Q: How does a binder grip a site where an exposed strand edge and greasy side chains lie among charged residues? The target is large ribosomal subunit protein eL20 from Thermoprotei, and the binder is a 63-residue minibinder.

Target: MSEAAKVKVFVVEGRMLLSHDKFPEWHKFKVFVTALKEKDALEKVYSDLGSRHKLKRYHIKVQNVREASLDEVTDAHILSILGATRVK

Starting binder: SNVYYIVARDRIWELETDSPYYVVQLLMILMEKYGGDVEVYVEENEEALREVLRILEERLAQQ

Here is the predicted structure of the unmutated complex.
């Protein structure tokens, strides 16, 4: 019987306020994040977006946090593999 | 509208939008933190991807 903590893939869904050229608009987002617990996944999302020069906490409205299904994890991995059609 | 995927380290962001400018804003936010470890992807729409990259290059040149 394993007692080791297991890294999981969480899905964080919500809306964030994005703006270009002073034209703000709320956008639906979904992000796949590896973490041990839901709280850790949320902290990573806020850390990615919430620097003092980027989005403030009130610009990020989290609507759902859940563990990703196997199908969702497989699809995200496949996108990572399809790097030949991506541009950096 | 298109669905864009932005890969940053162990995060994969999914953003659906009809404007590439919002994609560039998110890209620049993530790139400030992760530098060159950020990738953007639009499945089966290379023209949308090229437009995102064109805008990104313009914005980076203005810095």
């Amino acid at each position: 019987m394993s007692e080791a903590a297991k890294v999981k893939v969480f899905v964080v869904e919500g809306r964030m306020l994005l703006s270009h050229d002073k034209f703000p608009e709320w956008h639906k987002f979904k992000v796949f994040v590896t973490a041990l617990k839901e709280k850790d996944a949320l902290e990573k999302v806020y850390s990615d977006l919430g620097s003092r020069h980027k989005l403030k906490r009130y610009h990020i409205k989290v609507q759902n946090v859940r563990e990703a299904s196997l199908d969702e994890v497989t699809d995200a991995h496949i996108l990572s593999i399809l790097g030949a059609t991506r541009v950096k | 509208s298109n669905v864009y995927y932005i890969v940053a380290r162990d995060r994969i962001w999914e953003l659906e939008t009809d404007s590439p400018y919002y994609v560039v804003q998110l890209l620049m936010i993530l790139m400030e933190k992760y530098g060159g470890d950020v990738e953007v992807y639009v499945e089966e729409n290379e023209e949308a991807l090229r437009e995102v990259l064109r805008i990104l290059e313009e914005r980076l040149a203005q810095q």

A: It has to satisfy backbone hydrogen bonds and cover nonpolar surface without stranding charges. Here the binder's second strand pairs with target K30 and F32, its first helix reaches from target H20 to D48, and its third strand meets the target's tail. All structures and binding effects described here are computed, not measured. Each variant is made from, and compared with, the best design so far, called the parent.

Q: In the first helix, binder Y22 lies against target L18, S19, H20 and H27 and hydrogen-bonds to F23 and E25, while binder Y34 hydrogen-bonds to target D48. In the model, do Y22L and Y34R tighten or loosen the complex?

A: They loosen the modelled complex. L22 keeps only target L18 and H27, and R34 finds no lasting partner. Losing the tyrosines' hydrogen bonds probably contributes, though neither change is isolated.

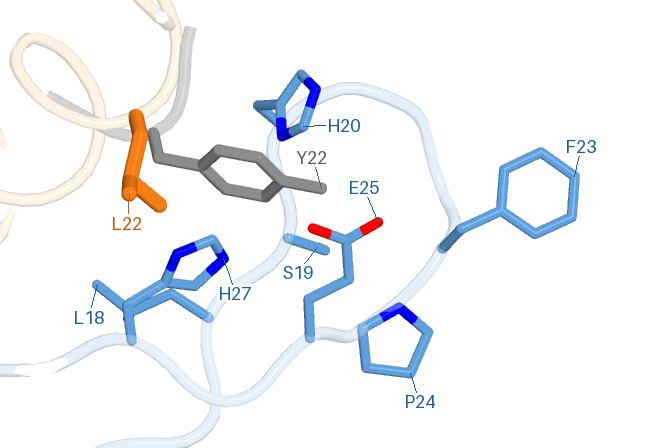
Y22L beside target L18, F23, E25 and H27, with the old side chain gray, the new one orange and target residues blue. Dashes in these pictures mark polar contacts in a single prediction; only those that persist from model to model count as bonds in the text.

Q: Binder Y41, in the third strand, rests on target L79, and binder loop residue E44 has no regular contact. What is the expected effect of Y41P with E44D?

A: Essentially none is expected. P41 only grazes target L79 and G83, and D44 stays free, suggesting that the ring at 41 is dispensable.

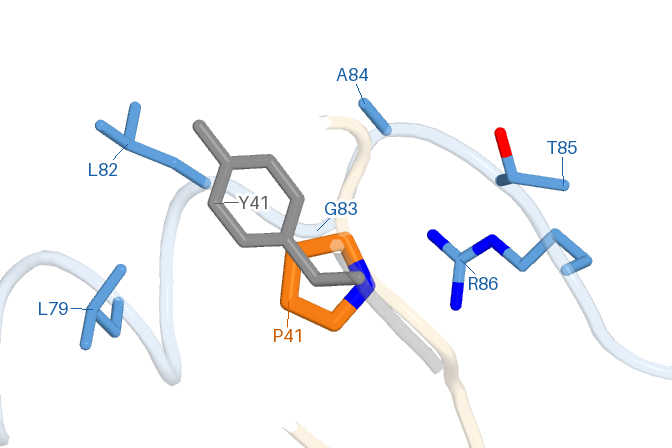
Y41P near target L79 and G83.

Q: Y34Q replaces the tyrosine bonded to target D48, and L49Q replaces a second-helix leucine touching target V87. Is predicted binding enhanced?

A: No, it is essentially unaltered. Q34 merely brushes target D48 and Q49 leaves V87, so neither original contact seems essential.

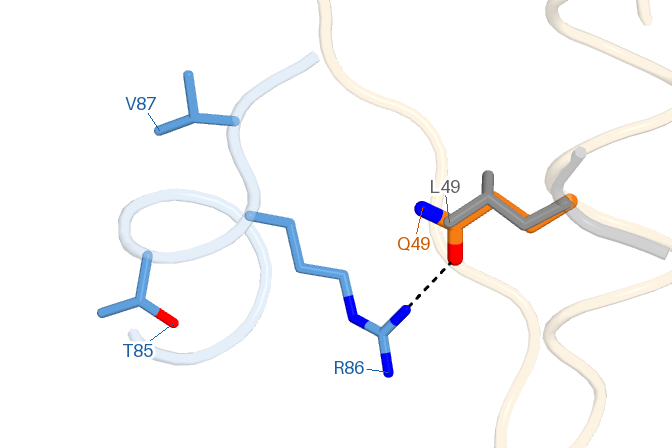
L49Q near target T85, R86 and V87.

Q: Binder D10, in a loop, bonds to target T34 and K44, and neighbouring R11 covers target V31 and V33 and forms a salt bridge with D48. Is the binder worse after D10E and R11K?

A: No, it is predicted to bind about the same. E10 makes only glancing contacts, but K11 retains the bridge to target D48, which may be enough.

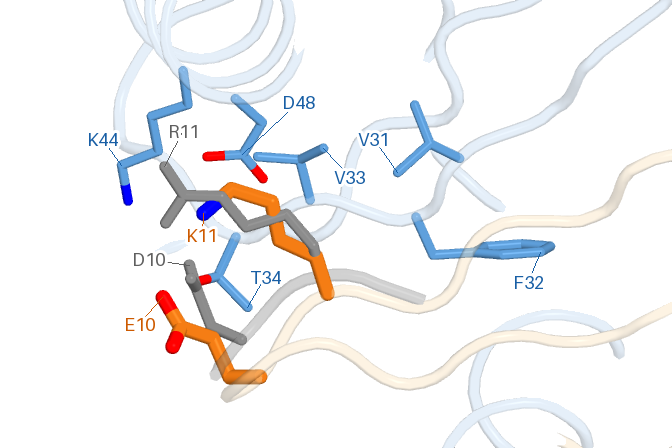
D10E and R11K among target V33, T34, K44 and D48.

Q: Binder V7, in the first strand, has no stable target contact, and T17, in the second, skims target H27. Do V7Q and T17D tighten or loosen the complex?

A: They loosen it greatly in the model, which cannot place the binder reliably. The old contacts don't explain this. Glutamine and aspartate may destabilize the binder's own sheet, since valine and threonine suit strands better.

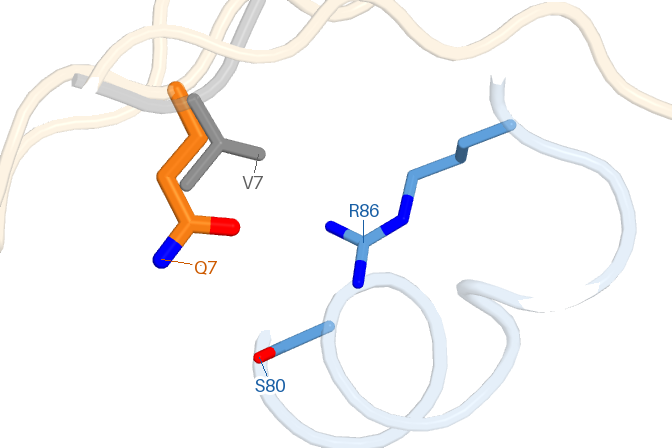
V7Q, with the variant laid onto the parent's pose, near target S80 and R86.

Q: Binder Y21, in the first helix, leans on target H20. What should Y21N do to binding?

A: It is expected to have no real effect. Asparagine still reaches target H20, so this contact apparently needs no aromatic ring.

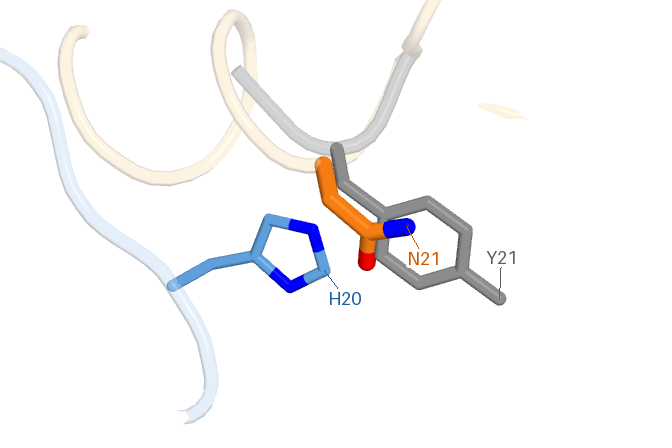
Y21N beside target H20.

Q: Binder E16, in the second strand, lightly touches target H27 and K28, and Y41 sits on target L79. Do E16D and Y41M enhance binding?

A: No, computed binding is about level. D16 loses touch, while M41 settles against target I81 and A84, perhaps trading one modest nonpolar contact for another.

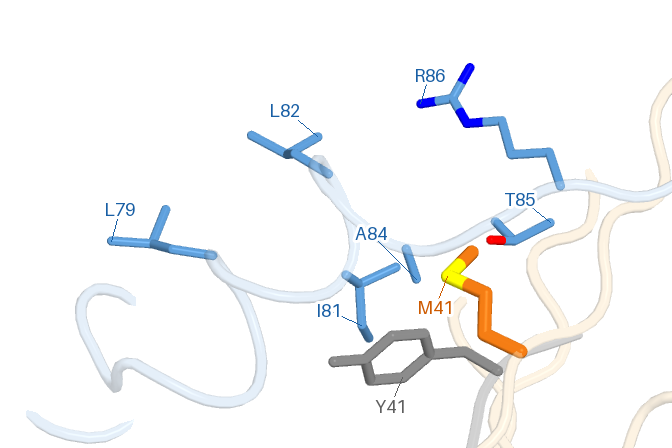
Y41M near target L79, I81 and A84.

Q: Binder T17 only grazes target H27. Is the binder worse than the parent after T17A alone?

A: No, it is predicted to bind better, and this variant becomes the parent. A17 still just grazes H27, but binder E16 gains a backbone hydrogen bond with target K28, and binder W13 and L15 reach target M16. The smaller side chain may let the strand settle closer, outweighing lost salt bridges to target K30 and K44.

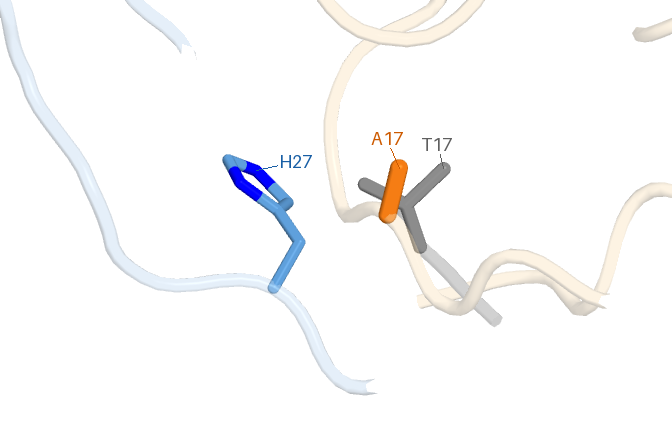
T17A beside target H27.

Q: Binder L15, in the second strand, contacts target M16 and L18, while I29, in the first helix, nestles against target L49, K54 and L55. Do L15Y and I29Q tighten or loosen the modelled complex?

A: They loosen it. Y15 keeps those neighbours and adds a hydrogen bond to target H27, but Q29 scarcely reaches target L18 and L49. A polar amide facing a largely nonpolar patch is the likelier cause.

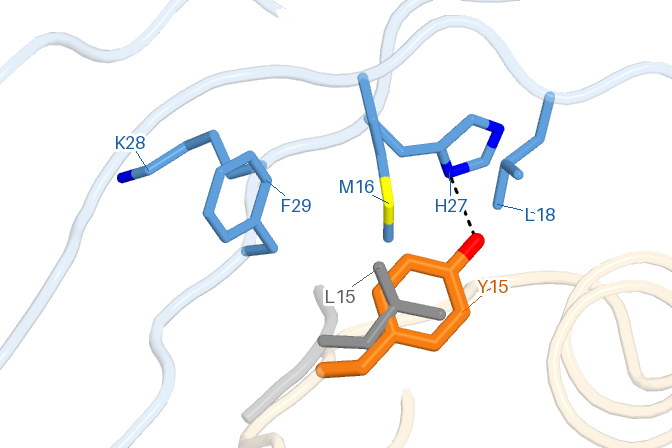
L15Y among target M16, L18 and H27.

Q: Next to I29 and its patch, binder L30 lies against target D48. What is expected from I29V with L30R?

A: Binding is expected to diminish sharply. Neither new residue holds a contact, the binder shifts, and its I12 leaves target F32. Shortening one side chain while putting a long charged one beside it may unseat the helix.

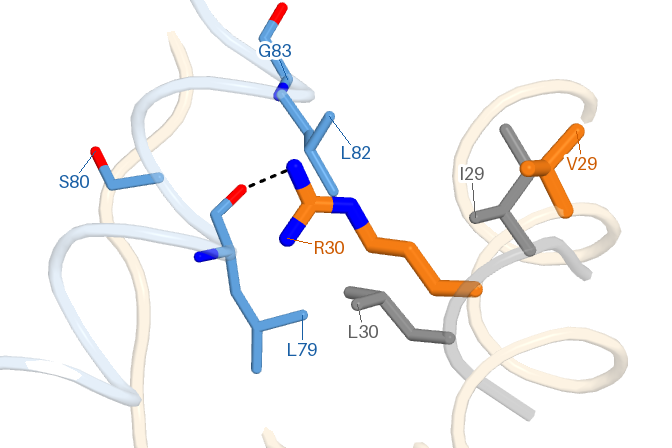
I29V and L30R, with the parent laid onto the new pose, and target L79, S80, L82 and G83.

Q: In the second helix, binder L53 touches target T85, and R59 brushes target H20. Is binding enhanced by L53M and R59A?

A: No, the prediction is essentially unaltered. M53 meets target V87 instead and A59 touches nothing, so these positions look tolerant.

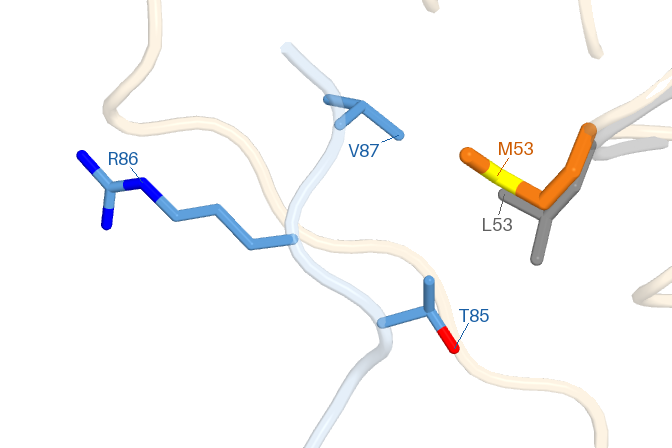
L53M near target T85, R86 and V87.

Q: Binder A8, in the first strand, has no lasting target contact, while K33, in the first helix, hydrogen-bonds to target S47 and pairs with D48. Do A8P and K33R make a worse binder?

A: Yes, far worse by prediction, with no dependable bound arrangement. Proline lacks the backbone amide hydrogen used in strand pairing and may disrupt the fold here, although arginine could share the blame.

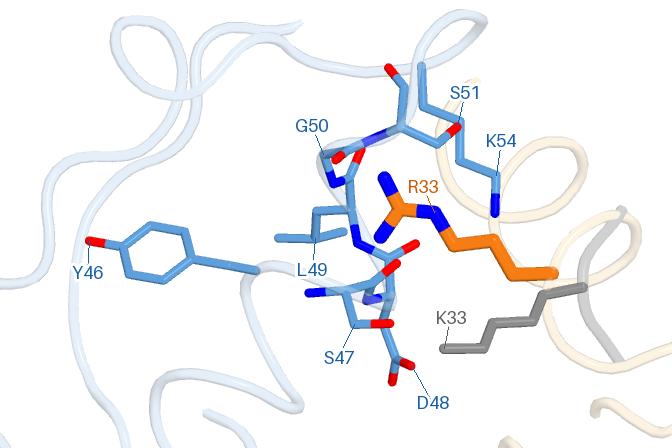
K33R, with the variant laid onto the parent's pose, near target S47, D48 and K54.

Q: Binder W13, in the second strand, spans target M16, F29, V31, D48 and L49, and Y41 touches target L79 and A84. Do W13Y and Y41A tighten or loosen the complex?

A: They tighten the modelled complex, and both join the parent. Y13 still covers target V31 and L49 and hydrogen-bonds to D48. A41 keeps target A84, while binder Y5 gains target S80. Tyrosine plausibly suits a border between nonpolar and charged surface, and alanine may make room, but their contributions cannot be separated.

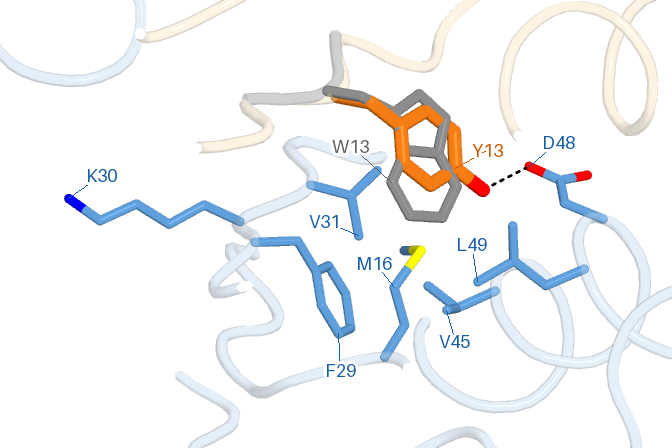
W13Y among target M16, F29, V31, D48 and L49.

Q: Binder L15 now touches target L18, and L30 lies against target D48. What is the expected effect of L15Y with L30I?

A: They are expected to enhance binding, and both are carried forward. Y15 spreads across target M16, L18 and H27, hydrogen-bonding to the histidine. I30 has no persistent contact, though binder R11 closes on target D48. Tyrosine's reach is a plausible reason, which would also point to I29Q in the earlier loss, but L30I may contribute.

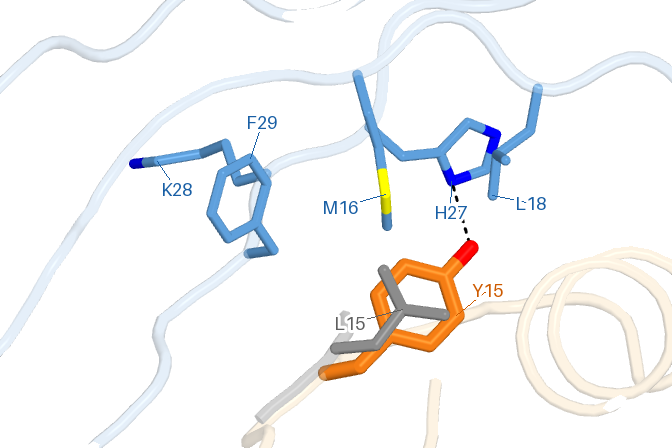
L15Y beside target M16, L18, H27 and F29.

Q: Binder A41 contacts target A84, and binder L49 skims target G83 and T85. Do A41L and L49Y enhance binding?

A: No, predicted binding is diminished. L41 only brushes target L79, Y49 finds no partner, and binder M31 and V38 lose target V87. The combined bulk may displace the target's tail.

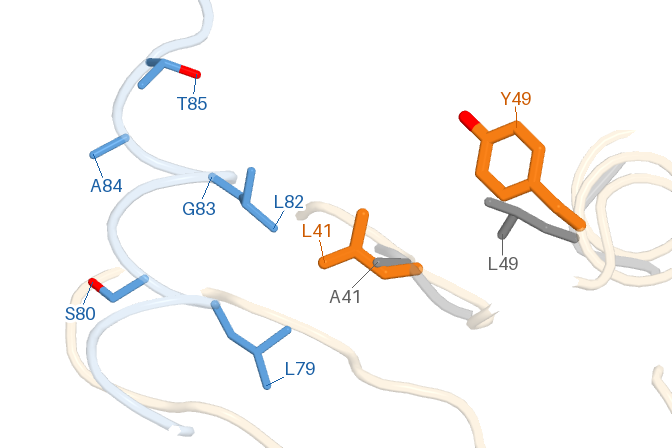
A41L and L49Y near target L79, G83, A84 and T85.

Q: In the first helix, binder E32 rests on target K54, and K33 bonds to target S47 and D48. Is the binder worse after E32H and K33N?

A: No, it binds about the same in the model. H32 stays on target K54, while N33 hydrogen-bonds to that lysine and the backbone of target S47, perhaps offsetting the lost salt bridge.

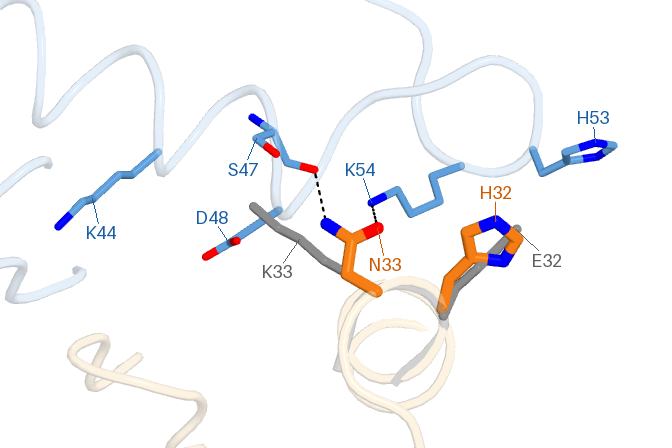
E32H and K33N near target S47, D48 and K54.

Q: Binder M31, also in the first helix, touches target V87. Does M31G tighten or loosen the complex?

A: It loosens the computed complex. Glycine gives up V87, binder Y13 loses target L49, and binder E32 loses target K54. Both the missing nonpolar side chain and a more flexible helix probably matter.

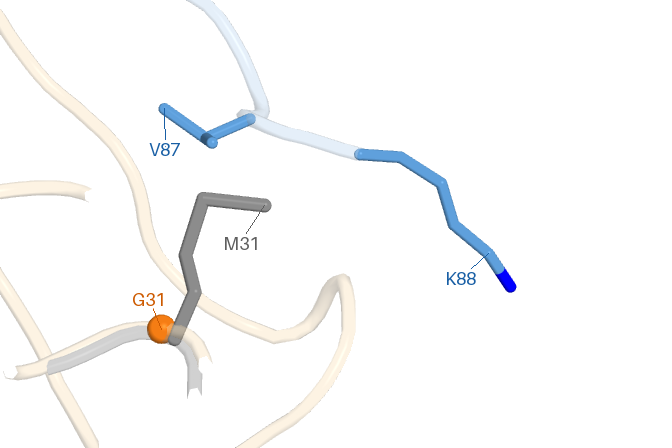
M31G near target V87 and K88.

Q: Which design ranks highest overall?

A: The one carrying W13Y, L15Y, T17A, L30I and Y41A. It is predicted to bind far better than the start, with a confidently modelled interface.

Final binder: SNVYYIVARDRIYEYEADSPYYVVQLLMIIMEKYGGDVEVAVEENEEALREVLRILEERLAQQ

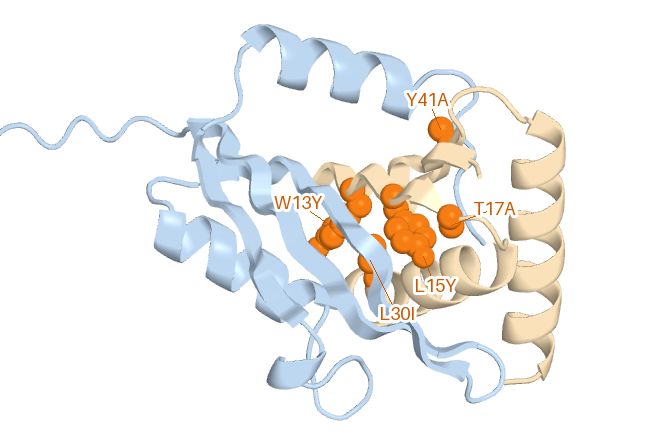
The final complex, with the target pale blue, the binder pale orange and side chains that differ from the start as orange spheres.

Q: What does this target want from a binder?

A: The predictions favor backbone pairing on both sides: binder I12 and E14 with target F32 and K30, and binder V38 and V40 with target V87 and T85. Along the second strand they favor a small alanine at 17 and, on evidence from paired changes, tyrosines at 13 and 15, which cover nonpolar surface while bonding to target D48 and H27.

In the binder's first helix they favor keeping Y22 against target L18 and H27, isoleucine at 29 against target L49 and L55, a nonpolar residue at 30, and methionine at 31 against target V87. A positive side chain at binder 11 complements target D48, while binder 21, 32, 53 and 59 appear more forgiving.

They argue against glycine at binder 31 and, less certainly because the changes come in pairs, against polar or charged replacements at 7, 17, 29 and 30, proline at 8, and added bulk at 41 and 49 together.